The target was a DUF2007 domain-containing protein from Bacteroidota.

Target sequence: MAADELIHIYSGSFLNAQFVANVLDENNIKCMVKDDYQNSIIAGWVSPGSENSVRVFVAKKDVEAAKEVIKNARD

Starting antibody Fv, numbered sequentially along each chain: VH: EVQLVQSGAEVKKPGSSVKVSCKASGYTDNDYYSHWVRQAPGQSLEWIGYIDALTGKTDYNQKFKNRATLTVDNPTNTAYMELSSLRSEDTAFYYCVNVRLAHNYWGQGTLVTVSS VL: DIQLTQSPSTLSASVGDRVTITCRASESVIDRGYNLLTWFQQKPGKAPKLLMYAATNLYSGVPSRFSGSGSGTEFTLTISSLQPDDFATYYCQQSRGNPISFGQGTKVEVK

Predicted starting complex, target first:
């Protein structure tokens, strides 16, 4: 992933973001999941109201496919 | 190497507004939070609020909610804090604190002096 | 609002002394099992530097003579053997609640 630009496509709770990551994996779309809560603890600045703190990123080339896959899985 | 450079000191009259900039270098993505704090000379720190540079979400200390506006300009990797209806009590050093991954980075501070 | 009270406000010490600073929170700073209590060091004319996160964890690059303890509402920062570089003002900060808030500071100065 270091060579490709990563694009944010989803934010949610831990469980919802994990569901999204699983759906992307089932469709052979690589993603990166960042838990901003844990990182913010280490950095000393937790954002109040961090309930949707887990973020999912995909490579730029996969953004449209990822959005479609997520949309279809939520329907 | 990550650096945050803030705009220069400002002298303002009561009732006016100030906009402090905070330009980040050493990373180009917008996946960070920009917190703003101030410190009156000789006093403790006071949190103003934050902006999530990725989503644009903001949250403010209620004390400042009607006077402070936090924004980002992603193309220039610059965060802004605007404070309106200035009073003498707003005289302070204003700091941006960017939180990216597990790191915190501080700007050098901007002295804003409000005098009547 | 969560208020943080530090003690003492000022502390005179010599190089080599063991220094202890206390921070009391008006309500618990625990969120999801973590103490959201952070310690900062500030020298005159400079921005604060992060020392400790989650009450007890040393931030990267901070000397091991610094340590933190406590949970919930009572916290302590300890410098095991004070060095010349440690004369500064120390702040505790909590980020469990809005507003994020700071203690009034503890100035450690030359005896």
């Amino acid at each position: 992933m270091a060579a490709d630009e990563l694009i944010h496509i989803y934010s949610g709770s831990f469980l919802n973001a994990q569901f999204v990551a699983n759906v992307l994996d089932e469709n052979n779309i690589k993603c990166m999941v960042k838990d901003d809560y844990q990182n913010s603890i280490i950095a000393g600045w937790v954002s109040p109201g961090s309930e949707n703190s887990v973020r999912v990123f995909v490579a730029k080339k996969d953004v449209e496919a990822a959005k479609e896959v997520i949309k279809n899985a939520r329907d | 190497e990550v650096q945050l450079v803030q705009s220069g000191a400002e002298v303002k009259k009561p009732g006016s507004s100030v906009k402090v900039s905070c330009k980040a270098s050493g990373y180009t993505d917008n996946d960070y939070y920009s917190h703003w704090v101030r410190q009156a000379p000789g006093q403790s720190l006071e949190w103003i609020g934050y902006i999530d540079a990725l989503t644009g979400k903001t949250d403010y200390n209620q004390k400042f909610k009607n006077r402070a506006t936090l924004t980002v300009d992603n193309p220039t990797n610059t965060a802004y804090m605007e404070l309106s209806s200035l009073r003498s009590e707003d005289t302070a050093f204003y700091y941006c604190v960017n939180v990216r991954l597990a790191h915190n980075y501080w700007g050098q501070g901007t002295l804003v002096t409000v005098s009547s | 609002d969560i208020q943080l009270t530090q003690s003492p406000s000022t502390l005179s010490a010599s190089v080599g002394d063991r220094v202890t600073i206390t921070c009391r929170a008006s309500e618990s700073v625990i969120d999801r099992g973590y103490n959201l209590l952070t310690w900062f060091q500030q020298k005159p004319g400079k921005a604060p530097k992060l020392l400790m996160y989650a009450a007890t964890n040393l931030y990267s690059g901070v000397p091991s003579r610094f340590s933190g303890s406590g949970s919930g509402t009572e916290f302590t920062l300890t410098i095991s053997s004070l060095q010349p570089d440690d004369f500064a003002t120390y702040y505790c900060q909590q980020s469990r609640g809005n507003p994020i808030s700071f203690g009034q500071g503890t100035k450690v100065e030359v005896k």

All structures and binding effects reported here were computed rather than measured.

## Trial 1

Incorporating heavy-chain L101F and light-chain Y53N was predicted to leave affinity about the same, so the starting design remained the running best. Phenylalanine lay against target K34, as leucine had. The framework asparagine gave up tyrosine's contact with target I41 but stayed against I42 and hydrogen-bonded to its backbone, possibly an even trade.

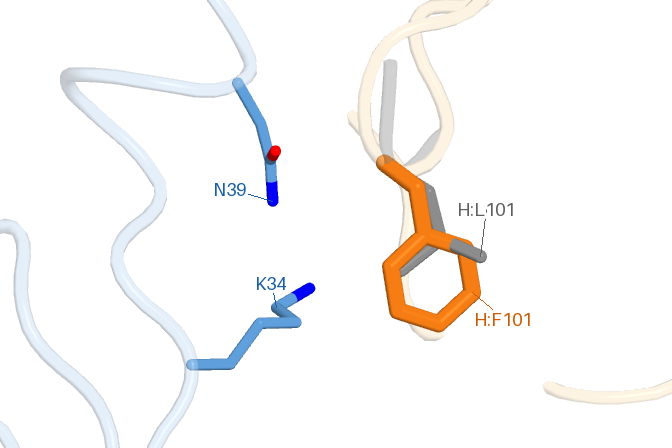
Heavy-chain L101F near target K34 and N39, with the old side chain gray, the new one orange and target residues blue. Throughout, dashed lines are the polar contacts of just the one model drawn; the text counts only contacts that most of the models share.

## Trial 2

Swapping in heavy-chain T55K and N104S with light-chain V29I left an equally good binder in the predictions, and the swaps were not kept. Lysine gained a hydrogen bond to target S11 but brought positive charge near R55, effects that may have cancelled. Serine retained the contact with target A43 and added a hydrogen bond to its backbone. Light-chain position 29 had no stable contact either way.

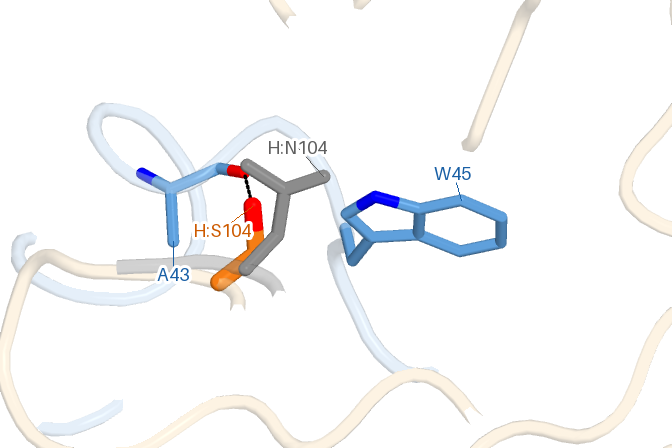
Heavy-chain N104S with target A43 and W45.

## Trial 3

With heavy-chain Y33F and T55E, the binder was predicted to bind more avidly and became the running best. In CDR-H2, threonine had only grazed target R55, whereas the longer, acidic glutamate formed a salt bridge with it, hydrogen-bonded to S11 and lay against H8. Phenylalanine stayed against target D36 but lost tyrosine's hydrogen bonds to D36 and R55. The new charge pair was a plausible contributor, although neither swap was tested alone.

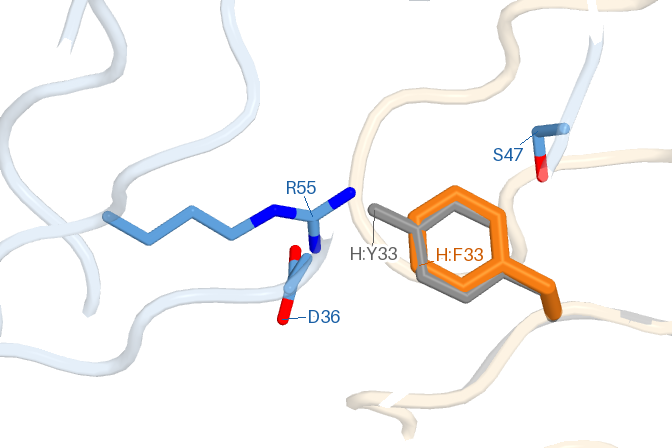
Heavy-chain Y33F with target D36, S47 and R55.

## Trial 4

Our calculations indicated that heavy-chain R100Y and N104S with light-chain D31Q favored complex formation, and all three were carried forward. In CDR-L1, glutamine kept a hydrogen bond to target Y37 and exchanged a backbone hydrogen bond for packing against that residue. Serine again bonded to the backbone of target A43, while heavy-chain position 100 had no lasting contact before or after. Elsewhere, heavy-chain D29 gained a salt bridge to target K34 and heavy-chain H35 a hydrogen bond to target S47, so part of the benefit may have been indirect.

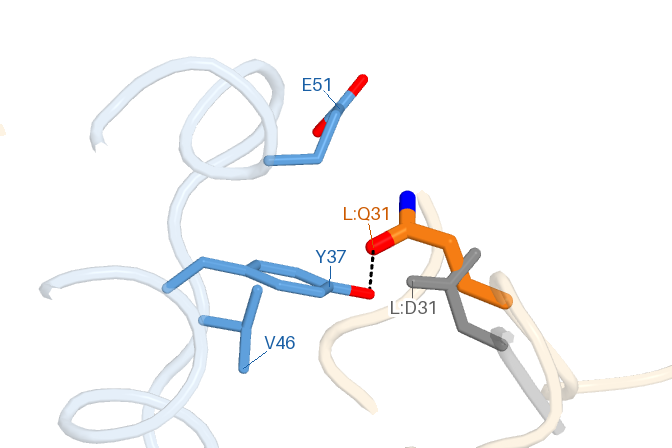
Light-chain D31Q with target Y37, V46 and E51.

## Trial 5

Under heavy-chain Y50V and light-chain S95R, predicted affinity fell sharply, and the running best stood. Tyrosine had covered target S47 and P48 and hydrogen-bonded to the P48 backbone, whereas the small valine merely touched P48. Arginine reproduced serine's contacts with target V46, but heavy-chain H35 lost its hold on target S47. A looser fit around this target loop was a likely cause.

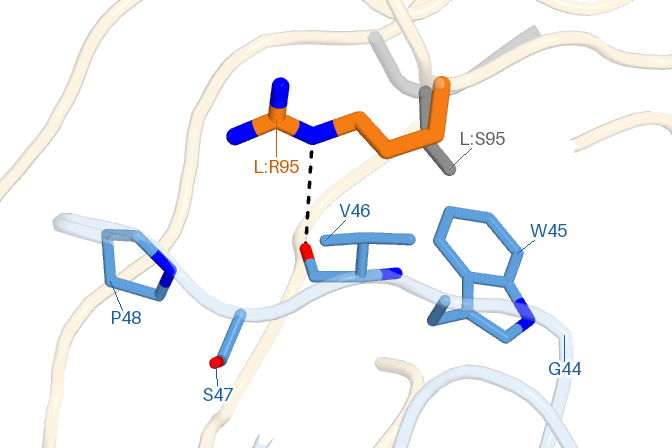
Light-chain S95R beside the target loop from G44 to P48.

## Trial 6

Incorporating heavy-chain L54P and A102S with light-chain Q31D greatly reduced computed affinity, and the swaps were dropped. Leucine had rested on target H8, R55 and F57, all in strands, while proline only brushed R55. Serine kept alanine's contacts with target N39 and I42, and aspartate resumed its earlier bonds to Y37. Lost packing on the strands may have mattered most, although proline could also have distorted CDR-H2.

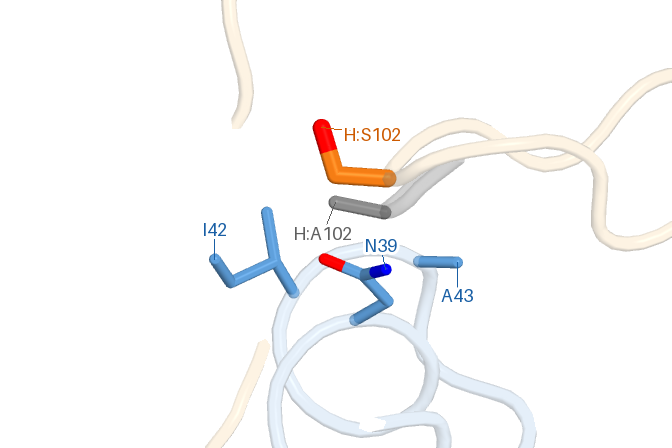
Heavy-chain A102S with target N39, I42 and A43.

## Trial 7

Swapping in heavy-chain L54F and E55I left a weaker predicted binder than the running best. Phenylalanine reached target F57 but lost leucine's contacts with H8 and R55. Isoleucine covered H8, R55 and F57, yet could supply neither glutamate's salt bridge to R55 nor its hydrogen bond to S11. Nonpolar coverage of this patch apparently did not replace the original pair's fit.

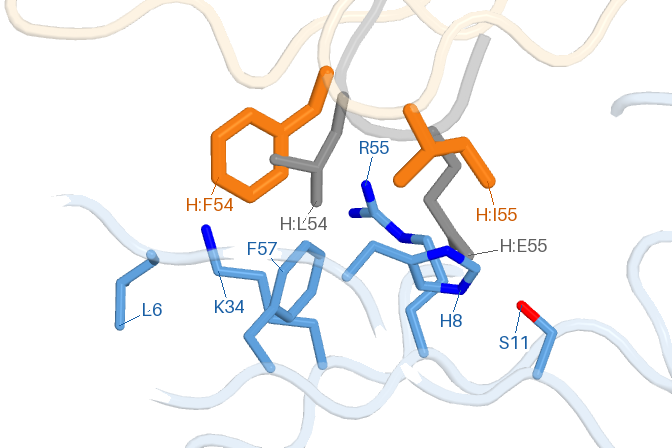
Heavy-chain L54F and E55I near target H8, S11, R55 and F57, with the old binder laid onto the new pose.

## Trial 8

With light-chain Q93H and G97S, the binder was expected to bind more avidly, and this design became the running best. In CDR-L3, glutamine had hydrogen-bonded to the backbone of target G44, whereas the histidine ring lay against W45. Serine only skimmed target P48, where glycine had made no stable contact. Heavy-chain H35 also gained a hydrogen bond to target W45, and light-chain R32 one to the backbone of target E51. Closer enclosure of the tryptophan may have explained the gain.

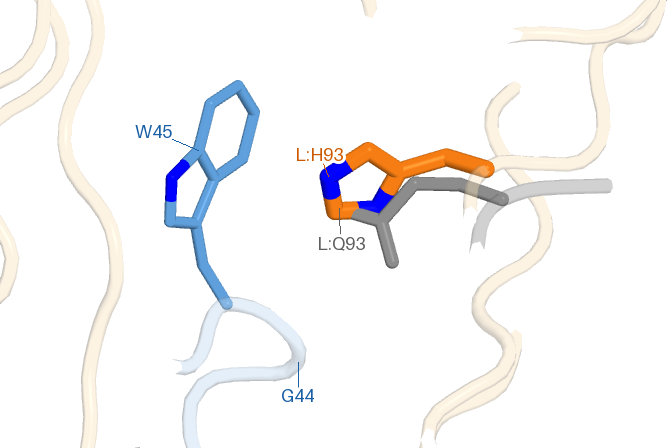
Light-chain Q93H with target G44 and W45.

## Trial 9

Our calculations indicated that heavy-chain F33Y and light-chain H93Q disfavored complex formation, so neither reversion was kept. Tyrosine preserved the contacts with target S47 and S50 and added hydrogen bonds to S53 and R55. Glutamine, however, scarcely reached target G44 and W45, and heavy-chain H35 lost its bond to that tryptophan. The added hydrogen bonds seemingly did not offset poorer packing there.

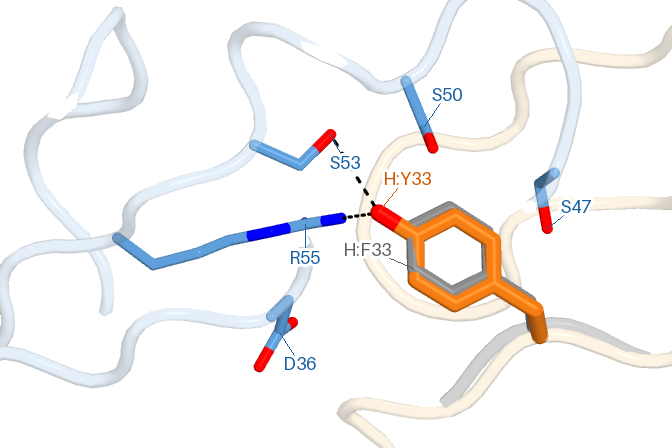
Heavy-chain F33Y with target S47, S50, S53 and R55.

## Trial 10

Under heavy-chain D52N and L101F, modelled affinity dropped far below that of the running best. Replacing aspartate with its neutral amide removed a salt bridge to target R55 and left no stable contact. Phenylalanine settled against target K34, which leucine had only grazed. Because L101F had been tolerated in trial 1, though in a different setting, the lost charge was the likelier cause.

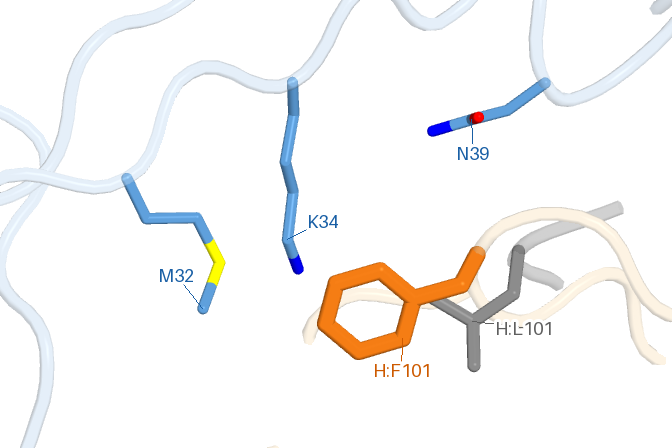
Heavy-chain L101F with target M32, K34 and N39.

## Trial 11

Incorporating heavy-chain L54E and V99Y with light-chain Q31W was predicted to reduce affinity severely, and the running best was retained. Glutamate formed a salt bridge with target R55 but surrendered leucine's packing on H8, R55 and F57. In CDR-H3, tyrosine spread along the target helix at D36, N39, S40 and A43 while losing valine's contact with W45. Tryptophan touched target Y37, I41 and E51 without glutamine's hydrogen bond. The broader contacts apparently could not make up for those displaced.

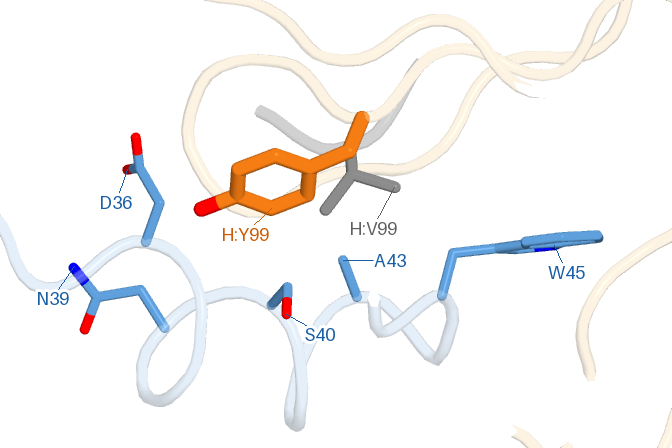
Heavy-chain V99Y with target D36, N39, S40, A43 and W45.

## Trial 12

Swapping in heavy-chain L54N and E55Y left a much weaker binder in the calculations, and both were discarded. Asparagine hardly reached target R55 and lost leucine's contacts with H8 and F57. Tyrosine hydrogen-bonded to R55 in place of glutamate's salt bridge, and the bridge from heavy-chain D52 also disappeared. The combined loss of packing and charge pairing probably accounted for the decline.

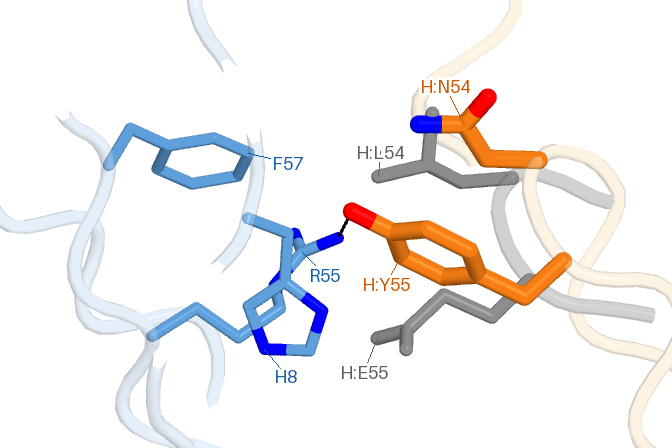
Heavy-chain L54N and E55Y near target H8, R55 and F57, with the old binder laid onto the new pose.

## Trial 13

With heavy-chain E55T and light-chain Q31D and H93Q, the binder was predicted to bind less avidly than the running best. Threonine lost glutamate's links to target H8 and S11 and its salt bridge to R55. Aspartate and glutamine regained backbone hydrogen bonds with target Y37 and G44, respectively, at the expense of packing against Y37 and W45. The result supported the replaced residues as a group without ranking them.

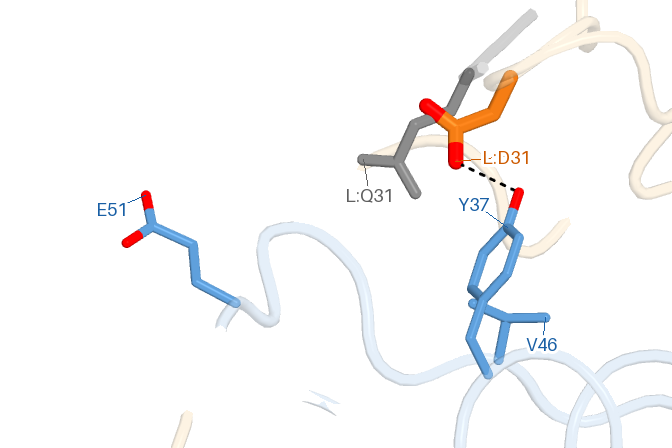
Light-chain Q31D with target Y37, V46 and E51.

## Trial 14

Our calculations indicated that heavy-chain H103W and light-chain R96W were roughly neutral toward complex formation, and neither was adopted. The heavy-chain tryptophan only skimmed target A43, as histidine had, and the light-chain tryptophan lost arginine's marginal contact with target P48. Large rings seemed to offer little at the fringe of the interface.

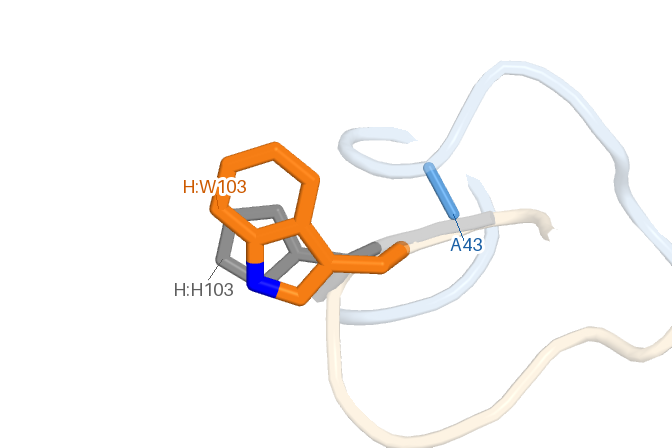
Heavy-chain H103W with target A43.

## Trial 15

Under heavy-chain E55L and S104R, predicted affinity held about steady, leaving the running best unchanged. Leucine remained against target R55 but lost the salt bridge and the contacts with H8 and S11. Arginine exchanged serine's contacts with target A43 for a hydrogen bond to the G44 backbone and packing against W45. Either the swaps offset each other, or glutamate mattered less than its contacts suggested.

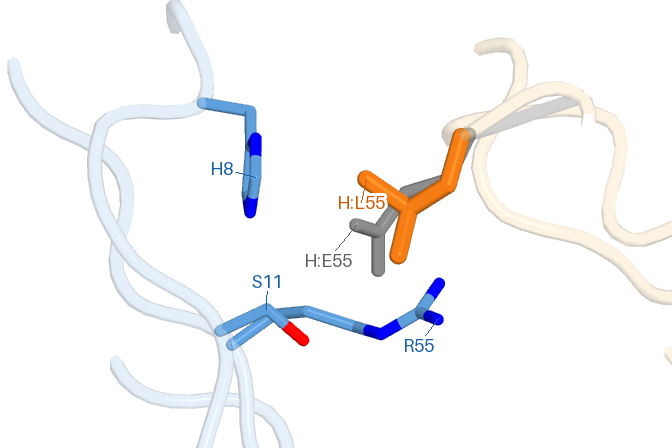
Heavy-chain E55L with target H8, S11 and R55.

## Trial 16

Incorporating heavy-chain D29R and light-chain L36W cut computed affinity steeply, and the swaps were rejected. Arginine replaced a salt bridge to target K34 with a close pair of positive charges, and heavy-chain D31 lost its bridge to target R55. Tryptophan kept leucine's contact with target V46 but shifted from I41 to Y37. Repulsion was a plausible cause, though the added bulk could have contributed.

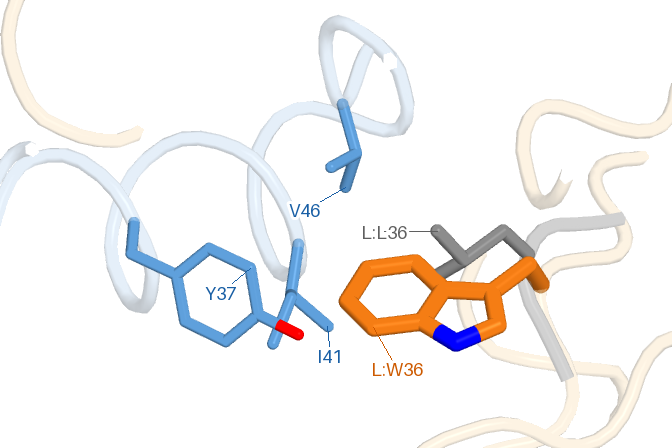
Light-chain L36W with target Y37, I41 and V46.

## Final design

The overall best design came from trial 8 and was predicted to bind far better than the start, with a confidently modelled interface. It carried heavy-chain Y33F, T55E, R100Y and N104S and light-chain D31Q, Q93H and G97S.

Final sequence: VH: EVQLVQSGAEVKKPGSSVKVSCKASGYTDNDYFSHWVRQAPGQSLEWIGYIDALEGKTDYNQKFKNRATLTVDNPTNTAYMELSSLRSEDTAFYYCVNVYLAHSYWGQGTLVTVSS VL: DIQLTQSPSTLSASVGDRVTITCRASESVIQRGYNLLTWFQQKPGKAPKLLMYAATNLYSGVPSRFSGSGSGTEFTLTISSLQPDDFATYYCHQSRSNPISFGQGTKVEVK

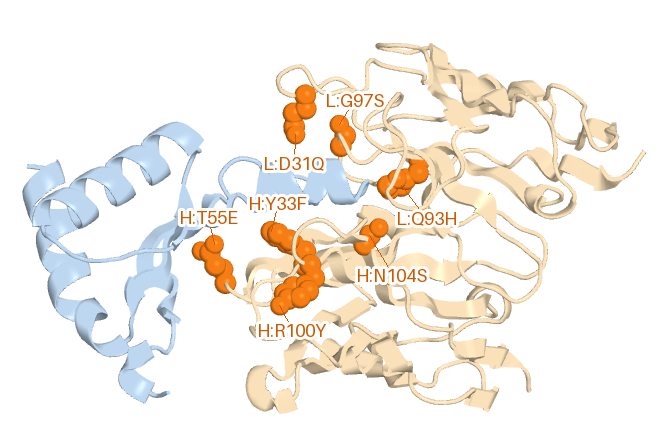
The final complex, with the target pale blue, the binder pale orange and side chains that differ from the start as orange spheres.

## What the predictions favored

On the target's strands, the predictions favored acidic side chains facing K34 and R55, supplied by heavy-chain D29, D31, D52 and E55, although position 55 tolerated other residues in some combinations. They also favored leucine at heavy-chain position 54 against target H8, R55 and F57. Every design that replaced it fared worse, though each carried other swaps.

Around target W45, the favored design provided an enclosure of aliphatic and ring side chains: heavy-chain H35, V37, V97, V99 and W106 with light-chain F40, H93, I100 and F102. Aromatic heavy-chain F33 and Y50 and the small, polar light-chain S95 held the adjoining loop. Along the target helix, polar light-chain Q31 met target Y37, aliphatic light-chain L36 met target I41, and heavy-chain S104 bonded to the backbone of target A43.

The predictions disfavored combinations that neutralized heavy-chain D52, reversed the charge of heavy-chain D29, shrank heavy-chain Y50, or put bulky residues at heavy-chain 99 or light-chain 36 or 95. New hydrogen bonds or larger side chains brought no predicted gain when these charge pairs and close fits were sacrificed.